The starting design was an antibody Fv that sat against a helix near the N-terminus of its target, an ArsR transcriptional regulator from a mine drainage metagenome (possibly a single domain of it). All structures and binding outcomes described here were predicted by computation, and none came from an assay.

Target sequence: MEELADIIYATTMSEKKLEEYEEEIKKMIVPGEGVFLGDVTDKLKFSQTLLRGLIRRSSSLTIKGYKIDLVQES

Starting design: VH: EVQLVQSGAEVKKPGESLKISCRGSGYTFTSYPIGWVRQMPGKGLEWMGIIILKISETRYSPSFQGQVTISADKSINTAYLQWSSLKASDTAMYYCARLDVRGGRLKFSYAYWGQGTLVTVSS VL: DIQMTQSPSSLSASVGDRVTITCRASQSSEYGLNWYQQKPGKTPKLLIYAADKLQSGVPSRFSGSGSGTDFTLTISSLQPEDFATYYCQQLSNSSTFSFGQGTKVEIK

Folding the sequences together gives this model.
């Protein structure tokens, strides 16, 4: 998988497409537990680089260790 | 109304430094990478390198690695190309261009270009 | 790394001719090949992206085709404003891009 190309795709993606992926990922989150990065990459056929790039742009999702979870209000 | 506006023509002597600019407007500047392209007089287009503004990373063509520096100032929506010591062989037209992703995941194209900056280096 | 080789390097044609320019990649990929037009003293202009998709505002006499290693730009009926140099371009690897050497289309 092309590492820099994945970074460019993630960073240049339209807001609408980002929102579509965000909603897909949110459906996979188990309340209180999150979802493993590996399960998301397998489901969506993403590289880890692409997935991390998407989450970096997200205001509603975050990475904690090897999992994705919802951003908590603080 | 996406626009890339480059700094004006430069006439320089060998050994001098130079920093030319490319200012983006009409879009969210940091959302798209900026590439730089050289065209020597009478020659073809040569890709020099790119800056991915959102993460402040650069990549260079092997031919240009160590020869130029690509940078940006996000606060003023501007990318730069610079030389520490110009050579006569740096005489060329220099374009900046915005990289878009269209038609697929690995489908990258340059749809928006600056007007070019002519750099002339002579004794 | 993927190199792009265009042919021919130049050609002469008359208004109304069908013109075909080819671009060969040194290896196959899933990258998108683009075609650009450049007139003397002017900025390059994107014509075709992702091998076969027409950029907004580009006349329909321009078309692109091909996949893998062999790509073609076709002008179905050459117009006076089409005399220019044409470049193909795509990723050369995961981090860099390359242009073909260009094809100059001249009036006969």
């Amino acid at each position: 998988m092309e590492e820099l190309a994945d970074i460019i795709y993630a960073t240049t993606m339209s807001e609408k497409k980002l929102e579509e992926y965000e909603e897909e990922i949110k459906k996979m989150i188990v309340p209180g537990e999150g979802v493993f990065l590996g399960d998301v990459t397998d489901k969506l056929k993403f590289s880890q680089t692409l997935l991390r790039g998407l989450i970096r742009r997200s205001s509603s999702l975050t990475i904690k260790g090897y999992k994705i979870d919802l951003v908590q209000e603080s | 109304e996406v626009q890339l506006v480059q700094s004006g023509a430069e006439v320089k002597k060998p050994g001098e430094s130079l920093k030319i600019s490319c200012r983006g407007s009409g879009y969210t500047f940091t959302s798209y990478p900026i590439g730089w392209v050289r065209q020597m007089p009478g020659k073809g287009l040569e890709w020099m390198g790119i800056i991915i503004l959102k993460i402040s990373e650069t990549r260079y063509s092997p031919s240009f690695q160590g020869q130029v520096t690509i940078s940006a100032d996000k606060s003023i929506n501007t990318a730069y190309l610079q030389w520490s010591s110009l050579k006569a062989s740096d005489t060329a037209m220099y374009y900046c261009a915005r990289l878009d992703v269209r038609g697929g995941r690995l489908k990258f194209s340059y749809a928006y270009w600056g007007q070019g900056t002519l750099v002339t280096v002579s004794s | 790394d993927i190199q792009m080789t265009q042919s021919p390097s130049s050609l002469s044609a008359s208004v109304g001719d069908r013109v075909t320019i080819t671009c060969r990649a040194s290896q196959s990929s899933e990258y998108g090949l683009n075609w650009y037009q450049q007139k003397p003293g002017k900025t390059p202009k994107l014509l075709i992206y992702a091998a076969d998709k027409l950029q907004s505002g580009v006349p329909s006499r321009f078309s692109g085709s091909g996949s893998g290693t062999d790509f073609t730009l076709t002008i179905s009926s050459l117009q006076p404003e089409d005399f220019a140099t044409y470049y193909c371009q795509q990723l050369s690897n995961s981090s860099t891009f390359s242009f073909g050497q260009g094809t100059k289309v001249e009036i006969k």

Heavy- and light-chain residues carry the prefixes H: and L: and are numbered sequentially along each chain, not by an antibody scheme. Unprefixed residues belong to the target.

CDR-H3 covered the middle of the helix, with H:F108 against A5 and I8, H:L99 against I8, and H:V101 against Y9 and T12, while H:R105 lay on Y9 and formed a salt bridge with D6. CDR-H2 met L4, I7, I8 and T11, and H:Y32 of CDR-H1 rested on T12. In CDR-L3, L:S94 touched E2 and made a backbone hydrogen bond with A5, and L:S95 lay against L4. Each step tested a substitution in the incumbent, the best design up to that point.

The first step, H:S31Y, enlarged a CDR-H1 serine that only grazed T11 and T12. The variant was predicted to bind about as tightly and was not kept. Tyrosine made no more of those threonines than serine had, although H:L106 gained contact with A5. The position seemed too peripheral for extra bulk to help.

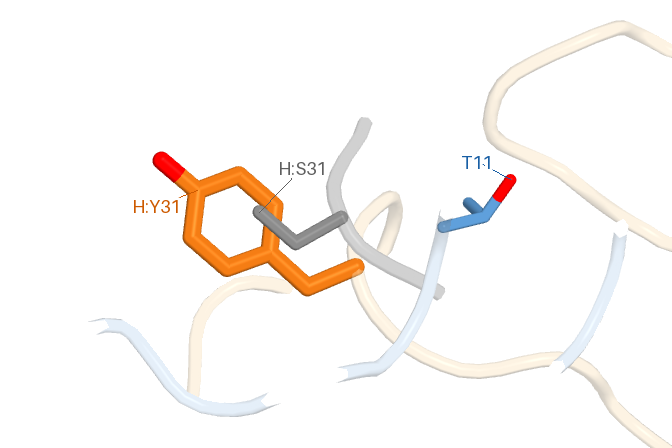
H:S31Y beside T11, with the old side chain in gray, the new one in orange and the target in blue. The close-ups each come from a single predicted structure, whose polar contacts are dashed; a bond that most other predictions lack is treated as absent in the text.

L:S95L replaced the CDR-L3 serine that lay against L4. The model suggested lower affinity than before, and the starting design remained the incumbent. The variant could not be placed reliably on the target. Leucine is a natural partner for another leucine, but there may have been room here only for a small side chain.

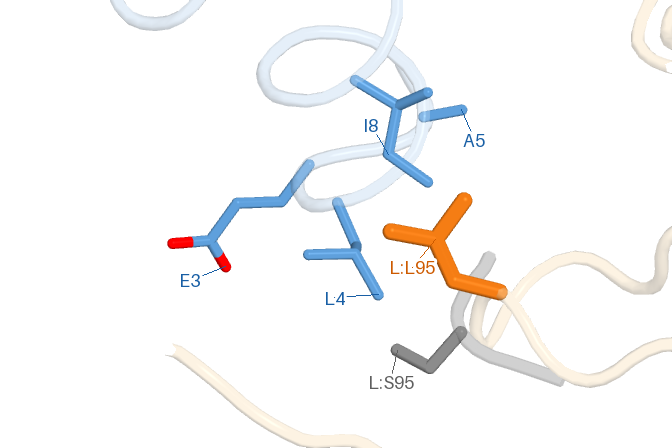
L:S95L laid onto the earlier design's pose, with E3, L4, A5 and I8.

H:V101L lengthened the CDR-H3 valine that contacted Y9 and T12. It was annotated as affinity-neutral in the prediction and was not adopted. Leucine kept Y9 but lost T12, as did H:Y32. The longer side chain apparently offered no better fit to this stretch of helix.

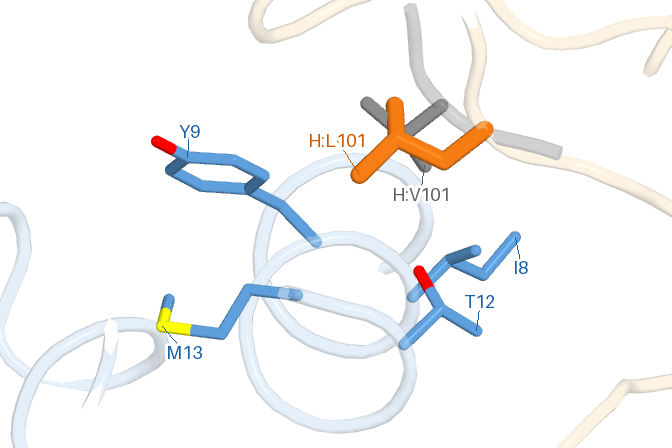
H:V101L with I8, Y9, T12 and M13.

H:S31N put an amide in place of the serine at the fringe of T11 and T12. It seemed to leave predicted affinity where it was, and the serine stayed. Asparagine also merely brushed the threonines, and its amide found no hydrogen-bonding partner on the target.

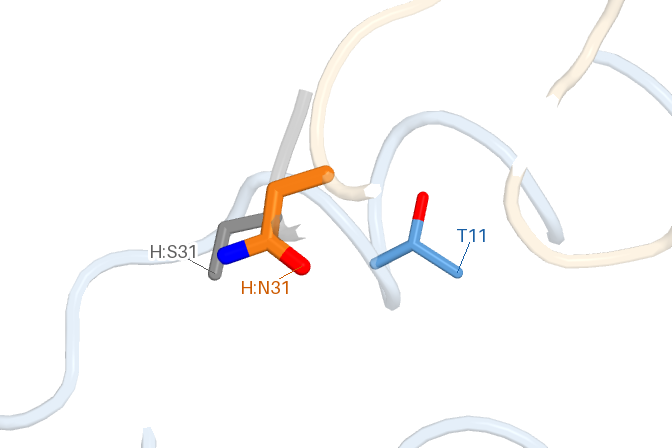
H:S31N beside T11.

H:F108Y added a hydroxyl to the CDR-H3 ring that rested on A5 and I8. With this substitution, predicted affinity rose, and the variant became the incumbent. Tyrosine preserved those contacts, reached Y9 and hydrogen-bonded to the backbone of A5, while H:K54 gained a hydrogen bond to the backbone of T11. The likely advantage was a polar anchor acquired without sacrificing aromatic packing.

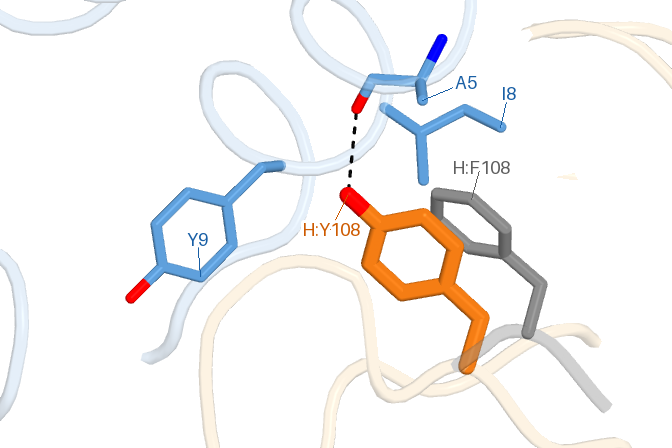
H:F108Y with A5, I8 and Y9.

L:N93S shortened a CDR-L3 residue that had no persistent contact with the target. The variant was expected to bind just as tightly and was set aside. Serine likewise stayed out of the interface, which probably explained the indifference, although nearby L:F97 picked up contact with L4.

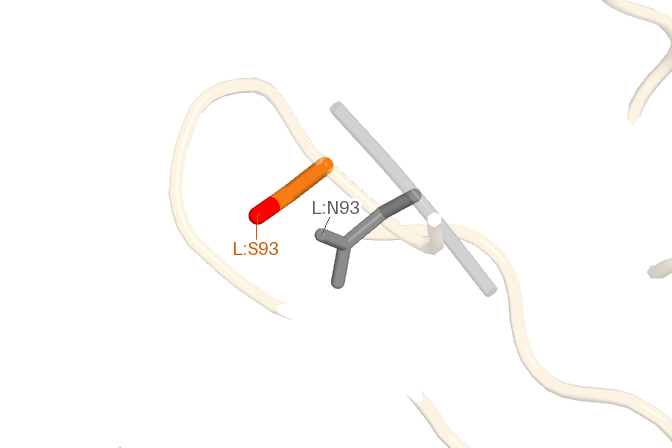
L:N93S, with no target residue near enough to be drawn.

H:K54F replaced the CDR-H2 lysine that lay on T11 and hydrogen-bonded to its backbone, close to the like charge of R57. The model suggested that affinity fell, so lysine was retained. No dependable binding pose emerged. Phenylalanine removed a possible repulsion, but its side chain cannot donate a hydrogen bond, and a flexible polar residue may have mattered more here than avoiding R57.

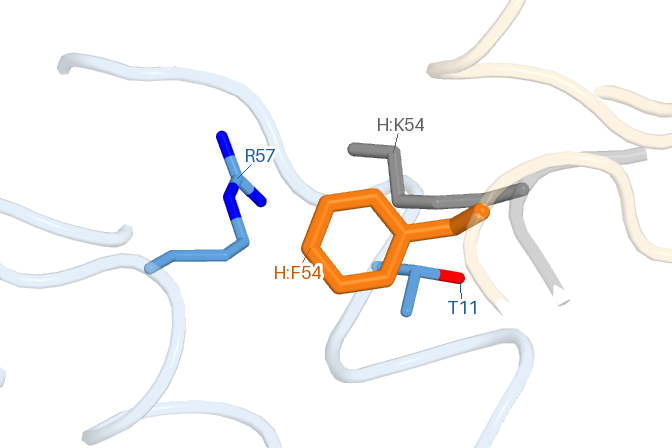
H:K54F with T11 and R57.

H:V101L was then tested in the presence of H:Y108, again replacing the valine on Y9 and T12. This time the computed annotation was affinity-reducing, and valine stayed. The variant's placement was uncertain, leaving no contacts to explain the difference from the earlier test. One possibility was that H:Y108, which also reached Y9, left the loop less room to accommodate leucine.

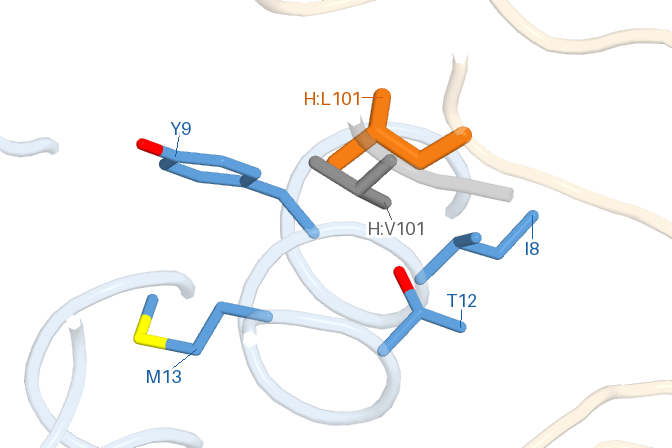
H:V101L with I8, Y9, T12 and M13.

H:Y108R exchanged the tyrosine that contacted A5, I8 and Y9 and bonded to the A5 backbone. It appeared to leave predicted affinity far lower and was discarded. The model found no convincing arrangement of the complex. Arginine can donate hydrogen bonds, but it probably brought a charge into a largely nonpolar patch while removing the ring that both phenylalanine and tyrosine had supplied.

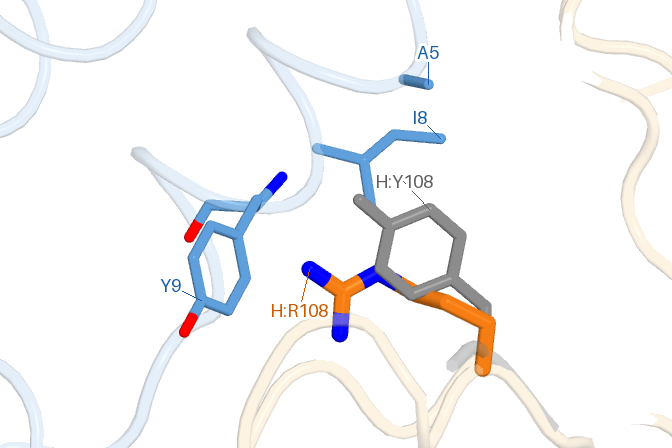
H:Y108R laid onto the earlier design's pose, with A5, I8 and Y9.

H:L106R introduced a charge at a CDR-H3 leucine that only skimmed A5. Once it was in the binder, predicted affinity rose, and this variant took over as the incumbent. Arginine formed salt bridges with E2 and D6. In addition, H:R105 gained a hydrogen bond to the K45 backbone, and L:L91 came against A5. An underused hydrophobic residue had given way to one that plausibly complemented the acidic start of the target.

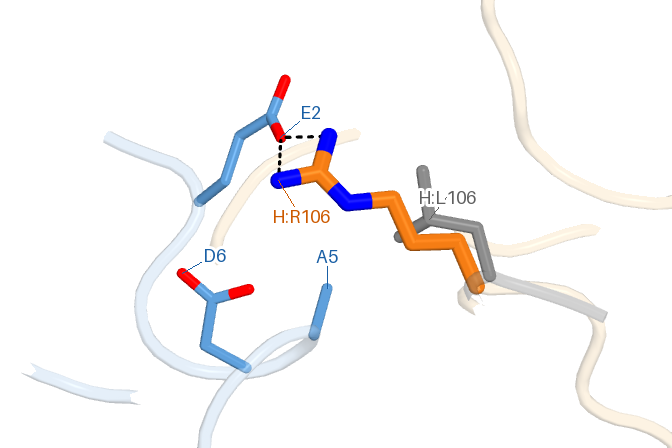
H:L106R with E2, A5 and D6.

H:R106K kept the positive charge that paired with E2 and D6 but changed the group carrying it. The variant was predicted to bind less tightly, and arginine was kept. Lysine formed the same salt bridges, while L:Y31 gained contact with A5 and H:P33 lost contact with T12. Charge alone therefore did not explain the preference, which may have reflected arginine's longer reach and broader hydrogen-bonding group.

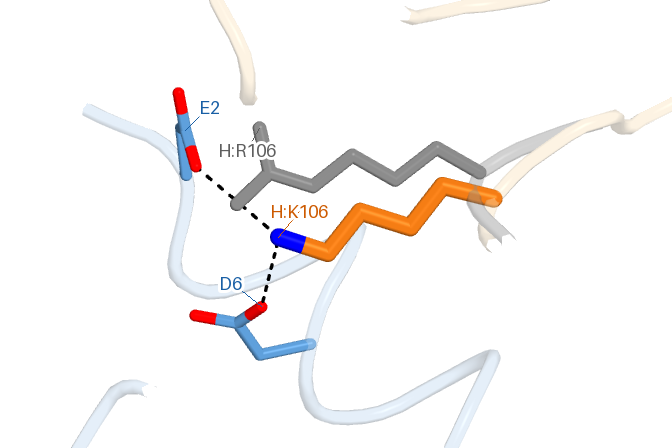
H:R106K with E2 and D6.

H:K54R altered the lysine that, in this incumbent, lay against T11 and R57 but no longer bonded to the T11 backbone. The model suggested higher affinity than before, and the substitution was carried forward with H:Y108 and H:R106. Arginine restored the hydrogen bond and kept the packing, despite remaining near the positive charge of R57. Taken with the phenylalanine result, this suggested that a long hydrogen-bond donor was worth the possible repulsion.

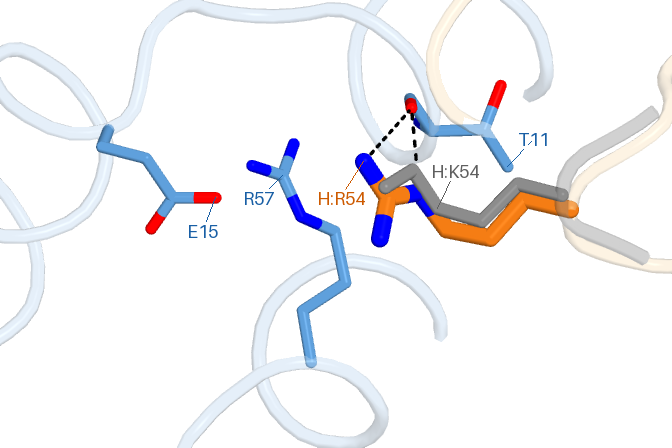
H:K54R with T11, E15 and R57.

H:S31V placed a branched, nonpolar residue at the serine that lightly touched T11 and T12. The prediction classed it as affinity-reducing, and it was dropped. Valine remained just as marginal to the interface. Elsewhere, H:R105 gained contact with F46, and H:R106 recovered a salt bridge with D6 that had lapsed in the incumbent. These contacts did not account for the decline.

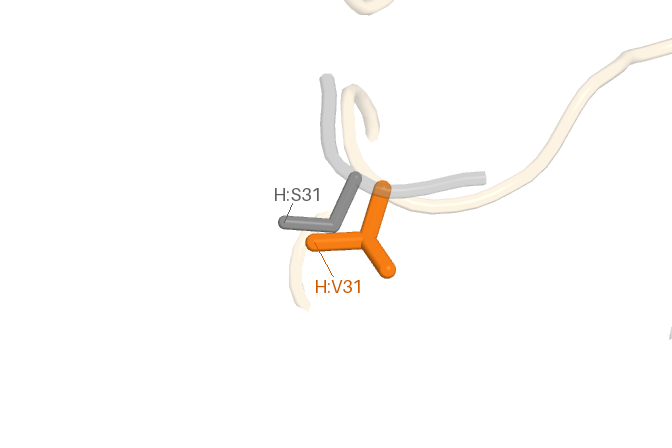
H:S31V, with no target residue near enough to be drawn.

H:R105S removed a long side chain that paired with D6, lay against Y9 and L50, and hydrogen-bonded to the K45 backbone. It seemed to leave modelled affinity about where it was, and the incumbent stood. Serine retained only a faint contact with Y9. However, H:R106 engaged D6 and Y9, and L:Y31 met A5, so the neighbouring arginine may have made up for much of the loss.

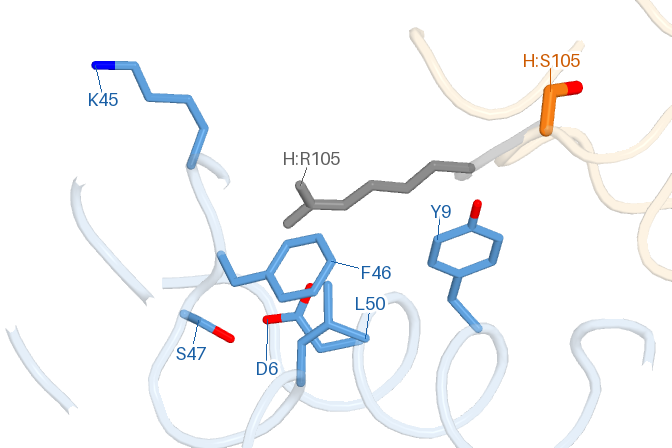
H:R105S with D6, Y9, K45, F46, S47 and L50.

H:Y32H put a smaller ring at the CDR-H1 position that rested on T12. With histidine in place, predicted affinity held, and the substitution was not taken up. The T12 contact persisted, suggesting that either ring could provide the modest surface needed there.

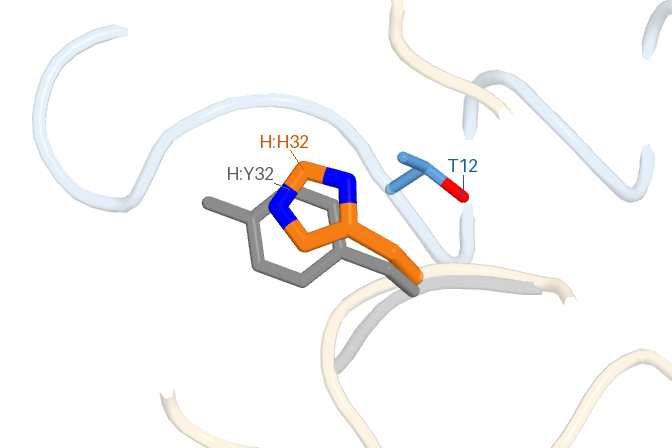
H:Y32H beside T12.

L:N93S was revisited in the current incumbent, where the asparagine still made no lasting contact with the target. Again the variant was expected to bind just as tightly and was not kept. Serine remained uninvolved, although H:R106 gained contact with E2. Both tests pointed to a position with little direct part in recognition.

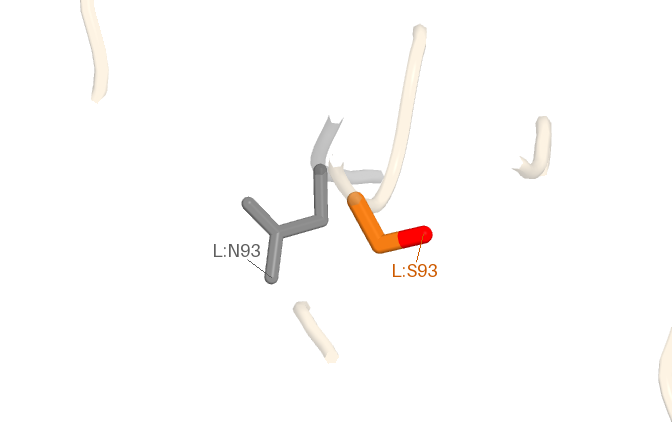
L:N93S, with no target residue close enough to appear.

L:F97L replaced the CDR-L3 phenylalanine that lay against I8. The model suggested essentially unchanged affinity, and phenylalanine stayed. Leucine made no stable contact with the target. The lost packing may have been dispensable because H:L99 and H:Y108 also covered I8.

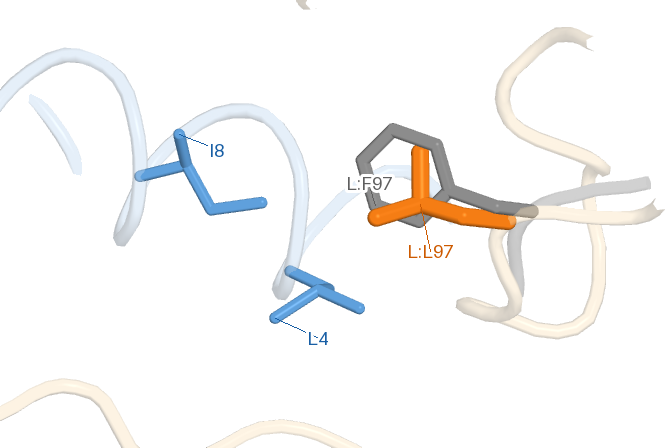
L:F97L with L4 and I8.

H:R105W substituted a large aromatic residue for the arginine that engaged D6, Y9, L50 and the K45 backbone. Its computed annotation was affinity-neutral, and the incumbent was unchanged. Tryptophan gave up the polar bonds but lay against Y9, F46 and L50. As in the serine variant, H:R106 took up D6 and Y9, and L:Y31 met A5. Since serine had fared similarly, compensation by these residues was a likelier explanation than the added aromatic packing.

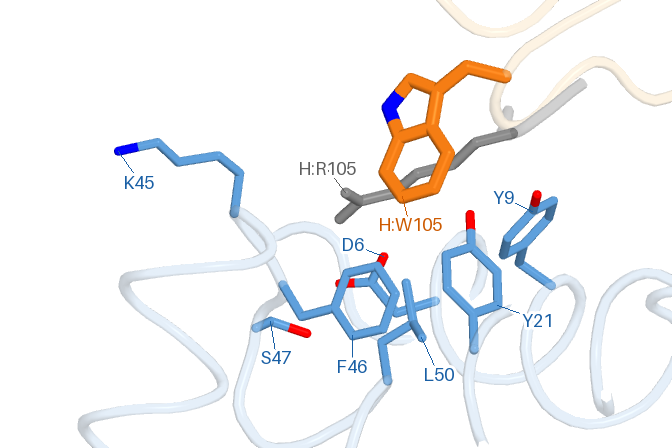
H:R105W with D6, Y9, Y21, K45, F46, S47 and L50.

The best design overall carried H:F108Y, H:L106R and H:K54R and was predicted to bind far better than the starting design.

Final design: VH: EVQLVQSGAEVKKPGESLKISCRGSGYTFTSYPIGWVRQMPGKGLEWMGIIILRISETRYSPSFQGQVTISADKSINTAYLQWSSLKASDTAMYYCARLDVRGGRRKYSYAYWGQGTLVTVSS VL: DIQMTQSPSSLSASVGDRVTITCRASQSSEYGLNWYQQKPGKTPKLLIYAADKLQSGVPSRFSGSGSGTDFTLTISSLQPEDFATYYCQQLSNSSTFSFGQGTKVEIK

Its interface was modelled with moderate confidence. H:Y108 and H:R54 hydrogen-bonded to the backbone at A5 and T11, respectively, and L:S94 now made its backbone hydrogen bond with L4. H:R105 paired with D6, whereas the salt bridges first seen for H:R106 were not steady features of this complex, leaving the basis of its benefit less certain.

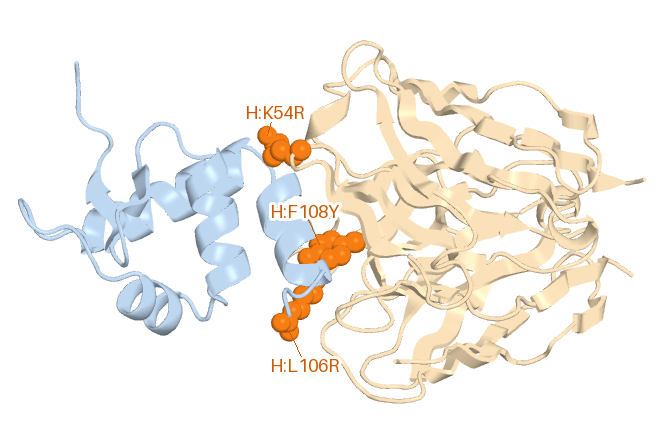
The whole final complex, with the target in pale blue, the binder in pale orange and the side chains that differ from the start as orange spheres.

Overall, the predictions favored a binder that covered the helical face from L4 to T12 with fitted nonpolar side chains and anchored itself to the target backbone. They preferred a hydroxyl-bearing ring at H:108 over A5 and I8, a long hydrogen-bond donor at H:54 beside T11, and arginine over lysine or leucine at H:106 near E2 and D6. Compact residues suited H:101, against Y9 and T12, and L:95, beside L4 at the start, while H:L99 supplied packing on I8. H:105, H:32, L:93 and L:97 tolerated the alternatives tested without predicted gain. The changes to avoid were arginine at H:108 above all, followed by phenylalanine at H:54, leucine at L:95 or alongside H:Y108 at H:101, and valine at H:31.